Target, thioredoxin from Eubacteriales: MIVQQLFESGMSFEVFAPNDHDVNMEKLLKIYEQIQLDEEFINKIKFIHKNIYILVFAELWCPDCIINLPAIKKISEVNPNITFRILPRDGYEQYMEPYKIGGKPKIPTCVIFNDKFEEIGAFIEYPKILRDIVNKGNQVEVIVAKRKYHKGEYVVDTIKEIFDLIMKAI

Starting nanobody, numbered sequentially along the chain: QVQLQESGGGLVQAGGSLRLSCAGSGRTSIIWNRAWFRQAPGKEREFVSSINLENGVAVYRDSVKGRFTIARDNAANAVYLQMNSLKPEDTAVYYCAAYRRGGGGPYWGQGTQVTVSS

Predicted complex (target, then binder):
Amino acid sequence: MIVQQLFESGMSFEVFAPNDHDVNMEKLLKIYEQIQLDEEFINKIKFIHKNIYILVFAELWCPDCIINLPAIKKISEVNPNITFRILPRDGYEQYMEPYKIGGKPKIPTCVIFNDKFEEIGAFIEYPKILRDIVNKGNQVEVIVAKRKYHKGEYVVDTIKEIFDLIMKAI
Amino acid sequence: QVQLQESGGGLVQAGGSLRLSCAGSGRTSIIWNRAWFRQAPGKEREFVSSINLENGVAVYRDSVKGRFTIARDNAANAVYLQMNSLKPEDTAVYYCAAYRRGGGGPYWGQGTQVTVSS
């Protein structure tokens, strides 16, 4: 019950990230503009006919949010049935309790709901491709992967993870 | 910077009502959400209610839903918390908060004491 009200109480993207020459906003838009999805994948996203709601806990000062929020924006623009709203972490930590990692409310945390506002999945912090390298790679591999990540080279992987979470539930 | 000033607290009998006010001043144009929190002695500060200034959607803690109402007056840069059917467990210092766009910690008021006697 409170979940739908909480979602609806969140910021639109335009309120969260106003176009005011902020360095973080400029990086966010640059990463967004470089996203390339192949036509087959675009069509798969477009075939989702149910309403999907994504509640995003994010902060504009957070690099992981700057990198991954473009993924959420892009999938929502490809398919209008997929909508999102944004809450900050500061002051909203009580709603992040189920998604804490090591007792910490990581951001971004993207909680995905079906059309009845039942949770169907969550994406936390950064995509699995980076997490696997961080956990299994040597120091050089980790440094290289983090640099690629911060340039936005794994944003499509974030889109695919969110898409897979949605498809698993429908 | 944004400054917040609460008022309207006091002592009231159980079952009574109070209306809290929170006046905002300074760079209020960057604020997207206003909220009330409360803190009882020896407890952590807890969320009470909030209102999104863009779309007017309000959120309530379950224990106050149906008894408390948050409202805002955009022209006055103020928010209000109408508290009805007050219970002794509502006794706390009530803080208003204002959230800026882009995230970051909220601005806080100084707090106003609400005491509900049985």

All structures and effects described here come from computational prediction, not from measurement.

## Candidate 1: positions 33 and 52

N33F/N52G scores far below the starting nanobody, which remains the parent sequence. In CDR1, Phe33 trades a hydrogen bond to target Tyr92 for nonpolar contact with that residue, Met11 and Pro88. In CDR2, Gly52 gives up the asparagine's hydrogen bonds to the target backbone at Ser9 and Gly10. The binder shifts, and its Trp32 loses target Gly10 and Pro88. Either replacement could be responsible.

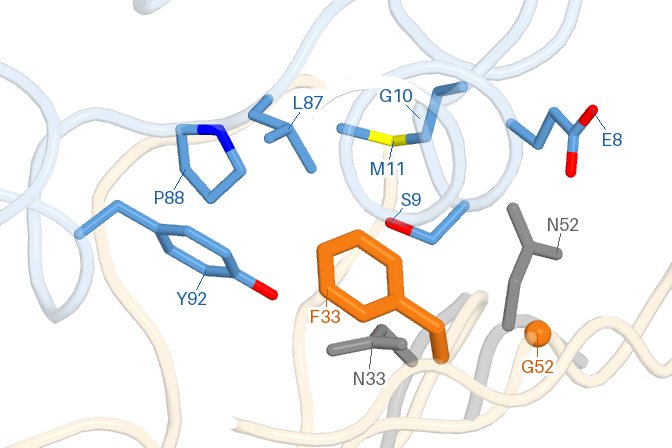
N33F/N52G near target Ser9, Gly10, Met11, Pro88 and Tyr92, with old side chains gray, new ones orange and target residues blue. Throughout, dashed lines are the polar contacts of just the one model drawn; the description keeps to bonds found in a majority of the models.

## Candidate 2: positions 55 and 99

N55D/Y99I leaves predicted affinity about the same and is not kept. Asp55 in CDR2 loses a hydrogen bond to the backbone of target Glu8. In CDR3, Tyr99 lies against target Pro88, Gly91 and Tyr92, whereas Ile99 only grazes Tyr92. The binder shifts, bringing its Phe37 to target Tyr92 and its Glu44 to target Gln94, which may offset the losses.

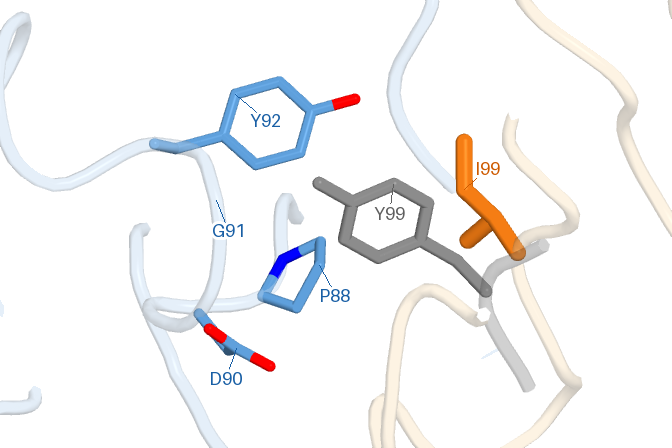
Y99I beside target Pro88, Asp90, Gly91 and Tyr92.

## Candidate 3: position 102

The calculation disfavors G102H, so the parent sequence stands. Gly102 in CDR3 forms backbone-to-backbone hydrogen bonds with target Phe16 and Leu60. Histidine rests against Leu60 but makes neither bond, and binder Gly104 loses its bond to target Glu59. A side chain here may keep the loop from lying close to the target.

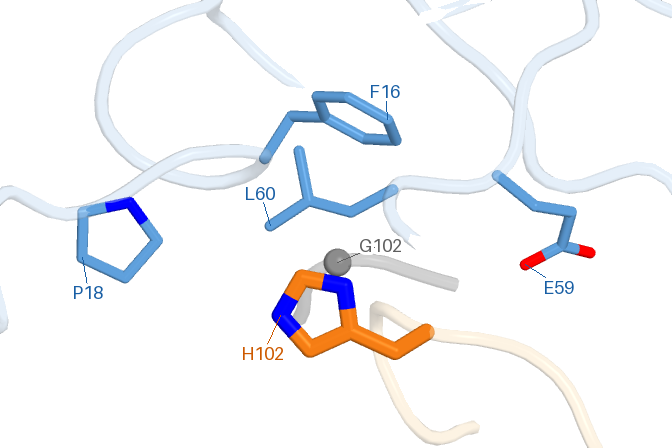
G102H with target Phe16, Pro18, Glu59 and Leu60.

## Candidate 4: position 54

E54N is predicted to be harmless, but brings no gain and is not adopted. Glu54 in CDR2 has a salt bridge to target Arg85, a hydrogen bond to Ser12 and contact with Val15. Asparagine retains only a faint touch on Val15. The polar contacts apparently add little, perhaps because they scarcely repay the cost of removing water from a charged group.

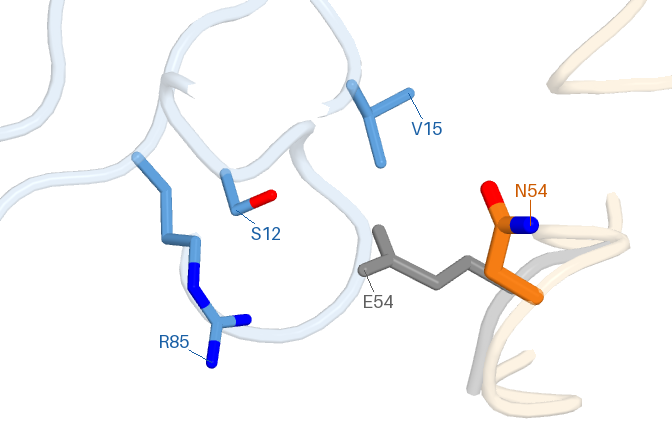
E54N near target Ser12, Val15 and Arg85.

## Candidate 5: position 33

With N33W, predicted affinity decreases sharply, and the candidate is dropped. Like asparagine, tryptophan hydrogen-bonds to target Tyr92, and it adds nonpolar contact with Met11, Pro88 and Tyr92. Binder Tyr99 also gains a bond to the backbone of target Asp90. These gains do not explain the result, though the similar outcome with Phe33 suggests that an aromatic ring is too bulky here.

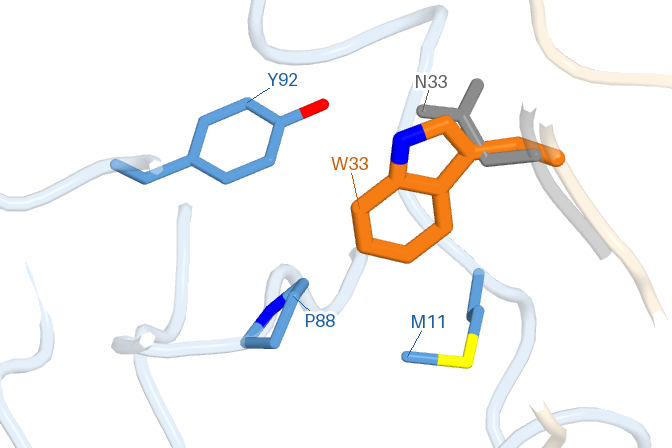
N33W among target Met11, Pro88 and Tyr92.

## Candidate 6: position 50

S50T scores level with the parent sequence and is not retained. Serine and threonine at this CDR2 position both just brush target Tyr92, so the added methyl group seems to find nothing useful to cover.

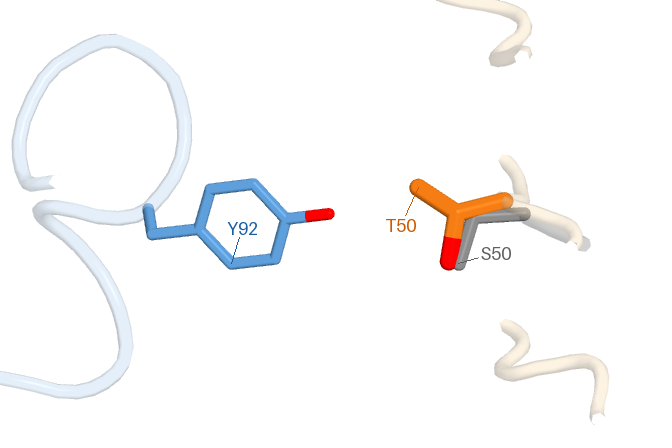
S50T beside target Tyr92.

## Candidate 7: position 53

L53V is favored by the calculation and becomes the parent sequence. Neither leucine nor valine at this CDR2 position has a lasting contact with the target, so contacts do not account for the gain. The shorter, beta-branched side chain might help set the shape of the loop.

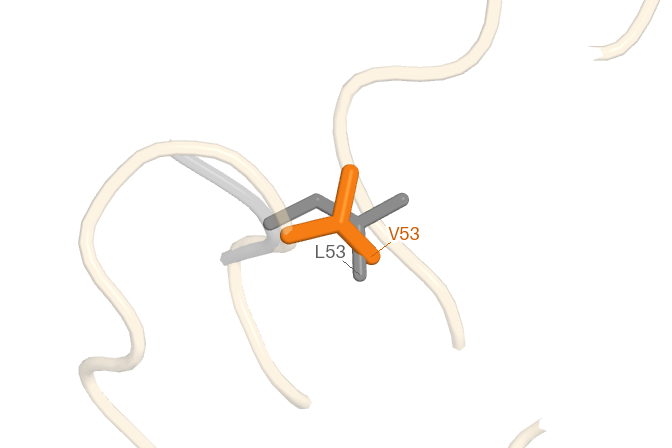
L53V, with no target residue near enough to be drawn.

## Candidate 8: position 101

R101L is expected to hurt considerably and is discarded. Both side chains touch target Val15, but the rest of CDR3 changes its contacts: binder Gly102 and Gly104 lose their hydrogen bonds to target Leu60 and Glu59, respectively. New contacts elsewhere, including binder Phe37 with target Gly91, do not compensate. Arginine's length or charge may support the loop in a way leucine cannot.

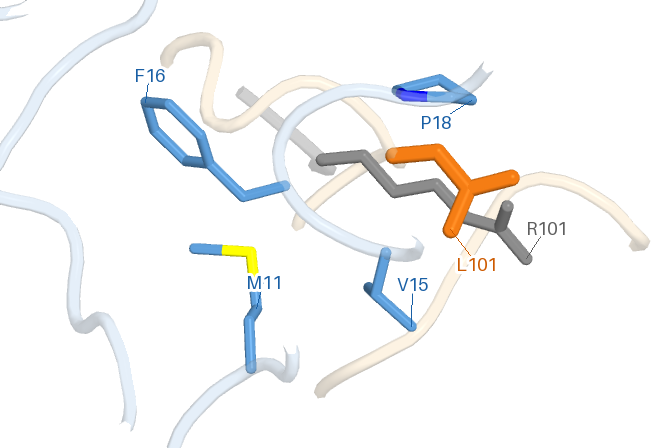
R101L with target Met11, Val15, Phe16 and Pro18.

## Candidate 9: positions 55 and 57

N55A/V57T scores below the parent sequence and is set aside. Ala55 cannot make the asparagine's hydrogen bond to the backbone of target Glu8. Thr57, also in CDR2, keeps valine's contacts with target Glu8 and Ser9 but puts a hydroxyl in place of a methyl. The lost bond and the added polarity are both possible causes.

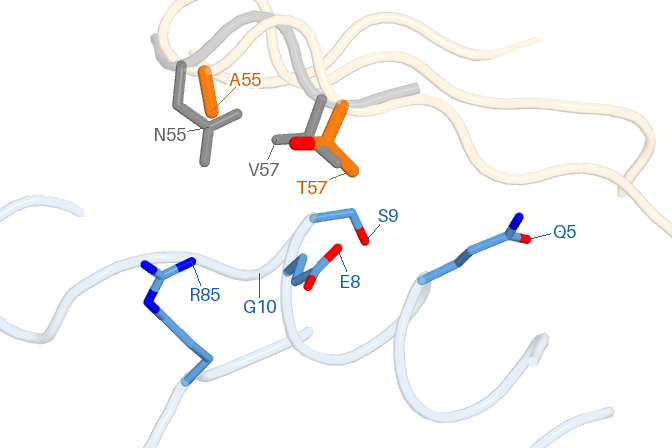
N55A/V57T near target Gln5, Glu8 and Ser9.

## Candidate 10: positions 52 and 105

Predicted affinity decreases with N52Q/G105H, and neither replacement is kept. Gln52 still touches target Ser9 but loses the hydrogen bonds to the backbone of Ser9 and Gly10. In CDR3, His105 gains a hydrogen bond to target Asp90, which glycine hardly reaches. Glutamine's extra methylene may misplace the amide, although a cost from histidine cannot be excluded.

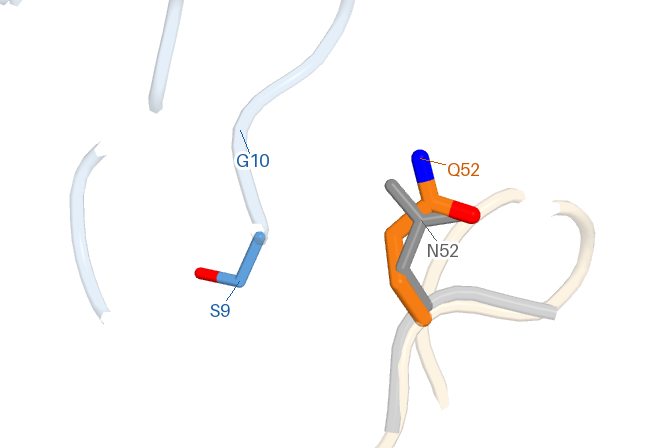
N52Q beside target Ser9 and Gly10.

## Candidate 11: position 33

N33L is predicted to be helpful and joins L53V in the parent sequence. Leucine exchanges the hydrogen bond to target Tyr92 for nonpolar contact with the same residue. The binder's framework also engages, with Phe37 meeting target Gly91 and Phe47 meeting target Tyr92 and Tyr95. The gain comes even though binder Gly102 loses its bonds to target Phe16 and Leu60. Leucine plausibly offers the tyrosine a hydrophobic partner without the bulk of phenylalanine or tryptophan.

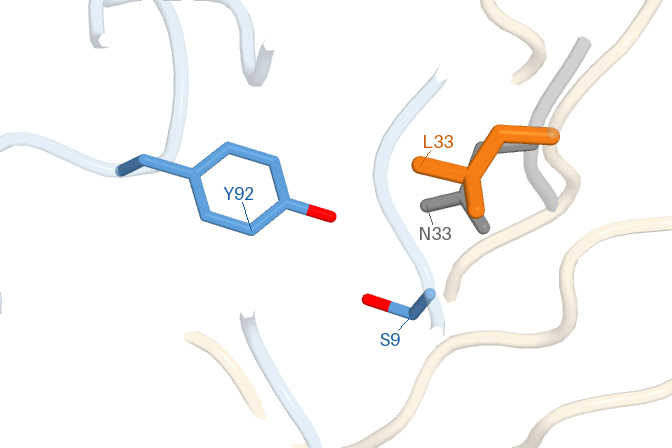
N33L with target Ser9 and Tyr92.

## Candidate 12: position 101

R101K is disfavored by the calculation, so arginine stays. Lysine preserves both the positive charge and the contact with target Val15, leaving no evident cause among the contacts. Its penalty is milder than leucine's, on an earlier parent sequence, which suggests that charge supplies only part of what arginine offers.

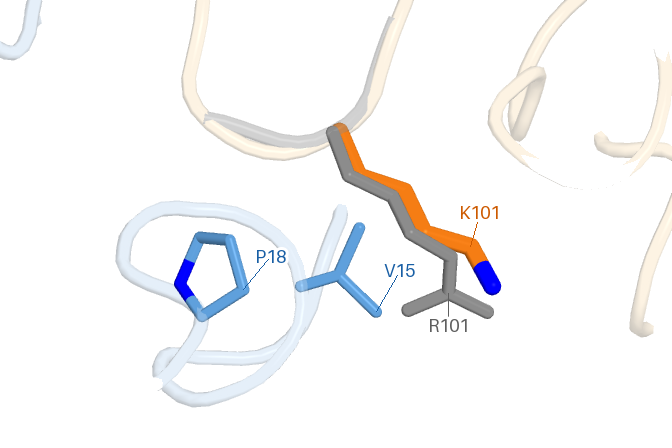
R101K near target Val15 and Pro18.

## Candidate 13: position 32

W32L scores far below the parent sequence and is rejected. Trp32 in CDR1 spans target Gly10, Met11, Val15 and Pro88, while leucine reaches only Met11 and Val15. Binder Arg101 and Gly102 also lose their hold on target Val15. This largely nonpolar patch appears to need the breadth of the indole ring.

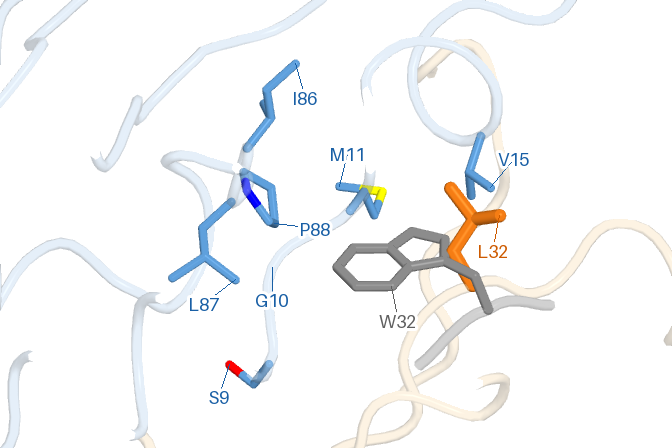
W32L among target Gly10, Met11, Val15 and Pro88.

## Candidate 14: positions 53 and 55

V53A/N55T is predicted to be very harmful and goes no further. Ala53, like valine, has no stable target contact. Thr55 loses the bond to the backbone of target Glu8, and binder Asn52 no longer nestles against target Ser9. Since candidate 2 loses the same Glu8 bond without a net penalty, a change in CDR2 shape from either replacement may contribute.

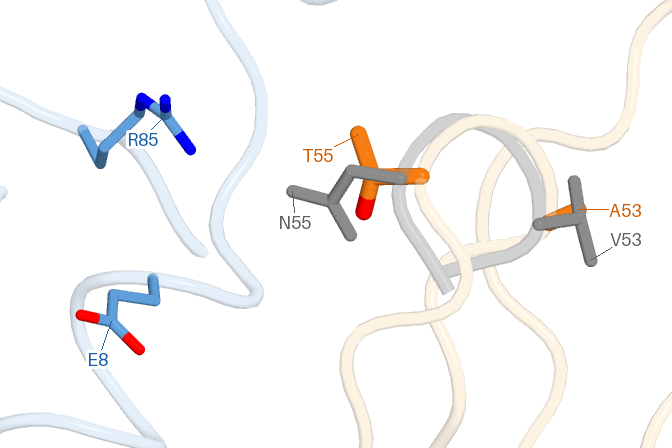
V53A/N55T with target Glu8 and Arg85.

## Candidate 15: positions 54 and 103

Predicted affinity increases with E54L/G103S, and both replacements enter the parent sequence. Leu54 settles against target Val15, which Glu54 by now only skims. In CDR3, Gly103 has just a glancing contact with target Phe16, whereas Ser103 fits against target Glu59 and Leu60, hydrogen-bonding to Glu59 and to the Leu60 backbone. Both the nonpolar pairing and the small hydroxyl side chain suit their surroundings, but their contributions cannot be separated.

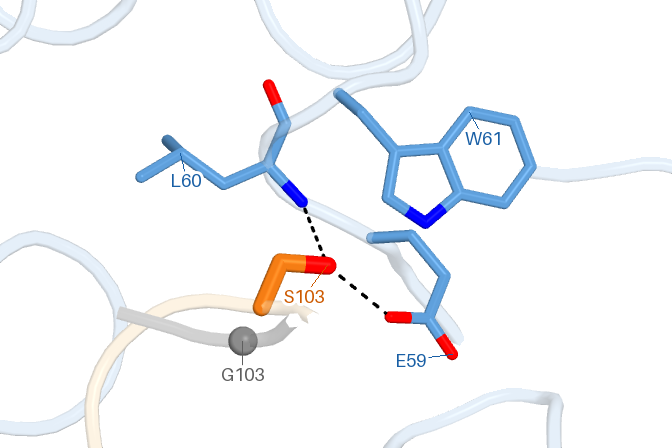
G103S beside target Glu59, Leu60 and Trp61.

## Candidate 16: position 59

The calculation strongly disfavors V59L, and it is not carried forward. Binder Val59 in CDR2 sits against Ile2, Gln5 and Leu6 of the target's N-terminal helix. Leucine keeps the latter two and loses Ile2. Binder Asn52 meanwhile gains a bond to the backbone of target Gly10 but loses its close fit with Ser9. The longer side chain may sit poorly against the helix.

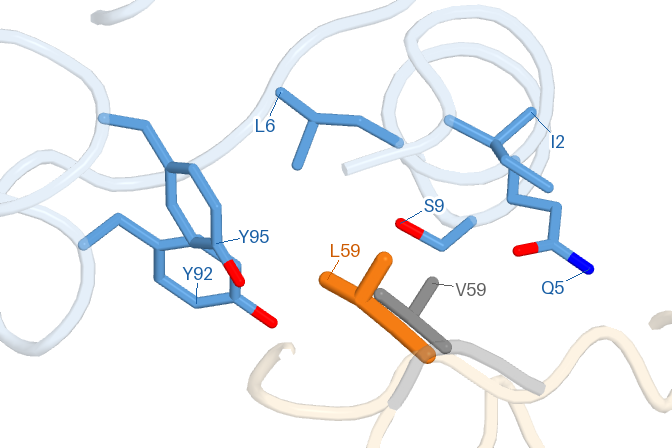
V59L near target Ile2, Gln5, Leu6 and Ser9.

## Candidate 17: position 59

V59P is expected neither to help nor to hurt, and valine stays. Proline contacts target Gln5, Leu6 and Ser9, and binder Asn52 again gains the bond to target Gly10. Proline loses target Ile2 just as leucine does, so that loss alone is unlikely to explain leucine's penalty. A need for a compact side chain fits all three residues.

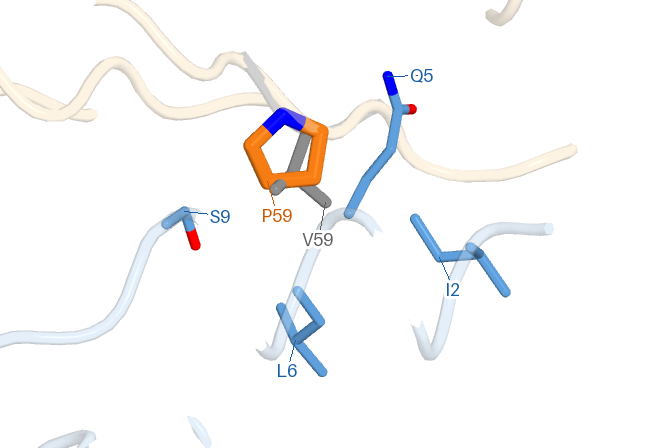
V59P with target Ile2, Gln5, Leu6 and Ser9.

## The resulting design and the target's preferences

The best design carries N33L/L53V/E54L/G103S. It scores far above the starting nanobody, and its interface is predicted with confidence.

Final sequence: QVQLQESGGGLVQAGGSLRLSCAGSGRTSIIWLRAWFRQAPGKEREFVSSINVLNGVAVYRDSVKGRFTIARDNAANAVYLQMNSLKPEDTAVYYCAAYRRGSGGPYWGQGTQVTVSS

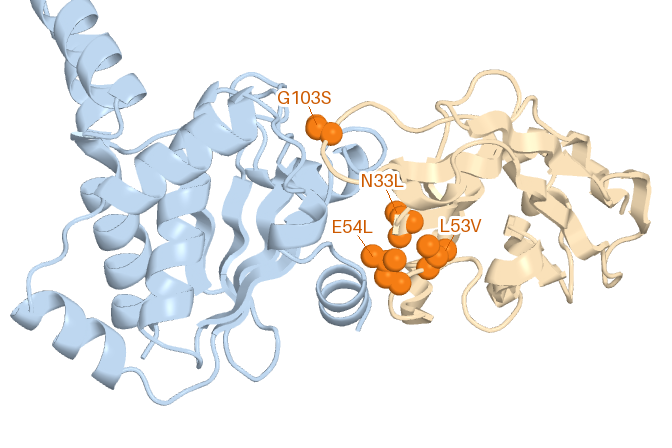
The final complex, with the target pale blue, the binder pale orange and the N33L/L53V/E54L/G103S side chains as orange spheres.

The predictions favor a nonpolar center with carefully sized side chains. Binder position 32 does best with a broad tryptophan over target Gly10, Met11, Val15 and Pro88. Position 33 prefers leucine against target Tyr92, and aromatic rings there fare badly despite making more contacts. Framework Phe37 and Phe47 extend this surface to target Gly91 and Tyr95.

In CDR2, the calculation favors valine at 53, although it has no steady target contact, and a compact valine or proline at 59 against the target's first helix. Binder Asn52 and Asn55 bond to the target backbone and are sensible to keep, as is Val57, though all three are changed only in paired replacements. Position 54 does not appear to need a charge, and leucine there is favored together with a serine at 103 that bonds to target Glu59 and Leu60.

Elsewhere in CDR3, the predictions prefer arginine at 101 and glycine at 102, next to target Val15 and Phe16. The replacements they most clearly advise against are leucine at 32, 59 or 101 and tryptophan at 33, followed by lysine at 101 and histidine at 102.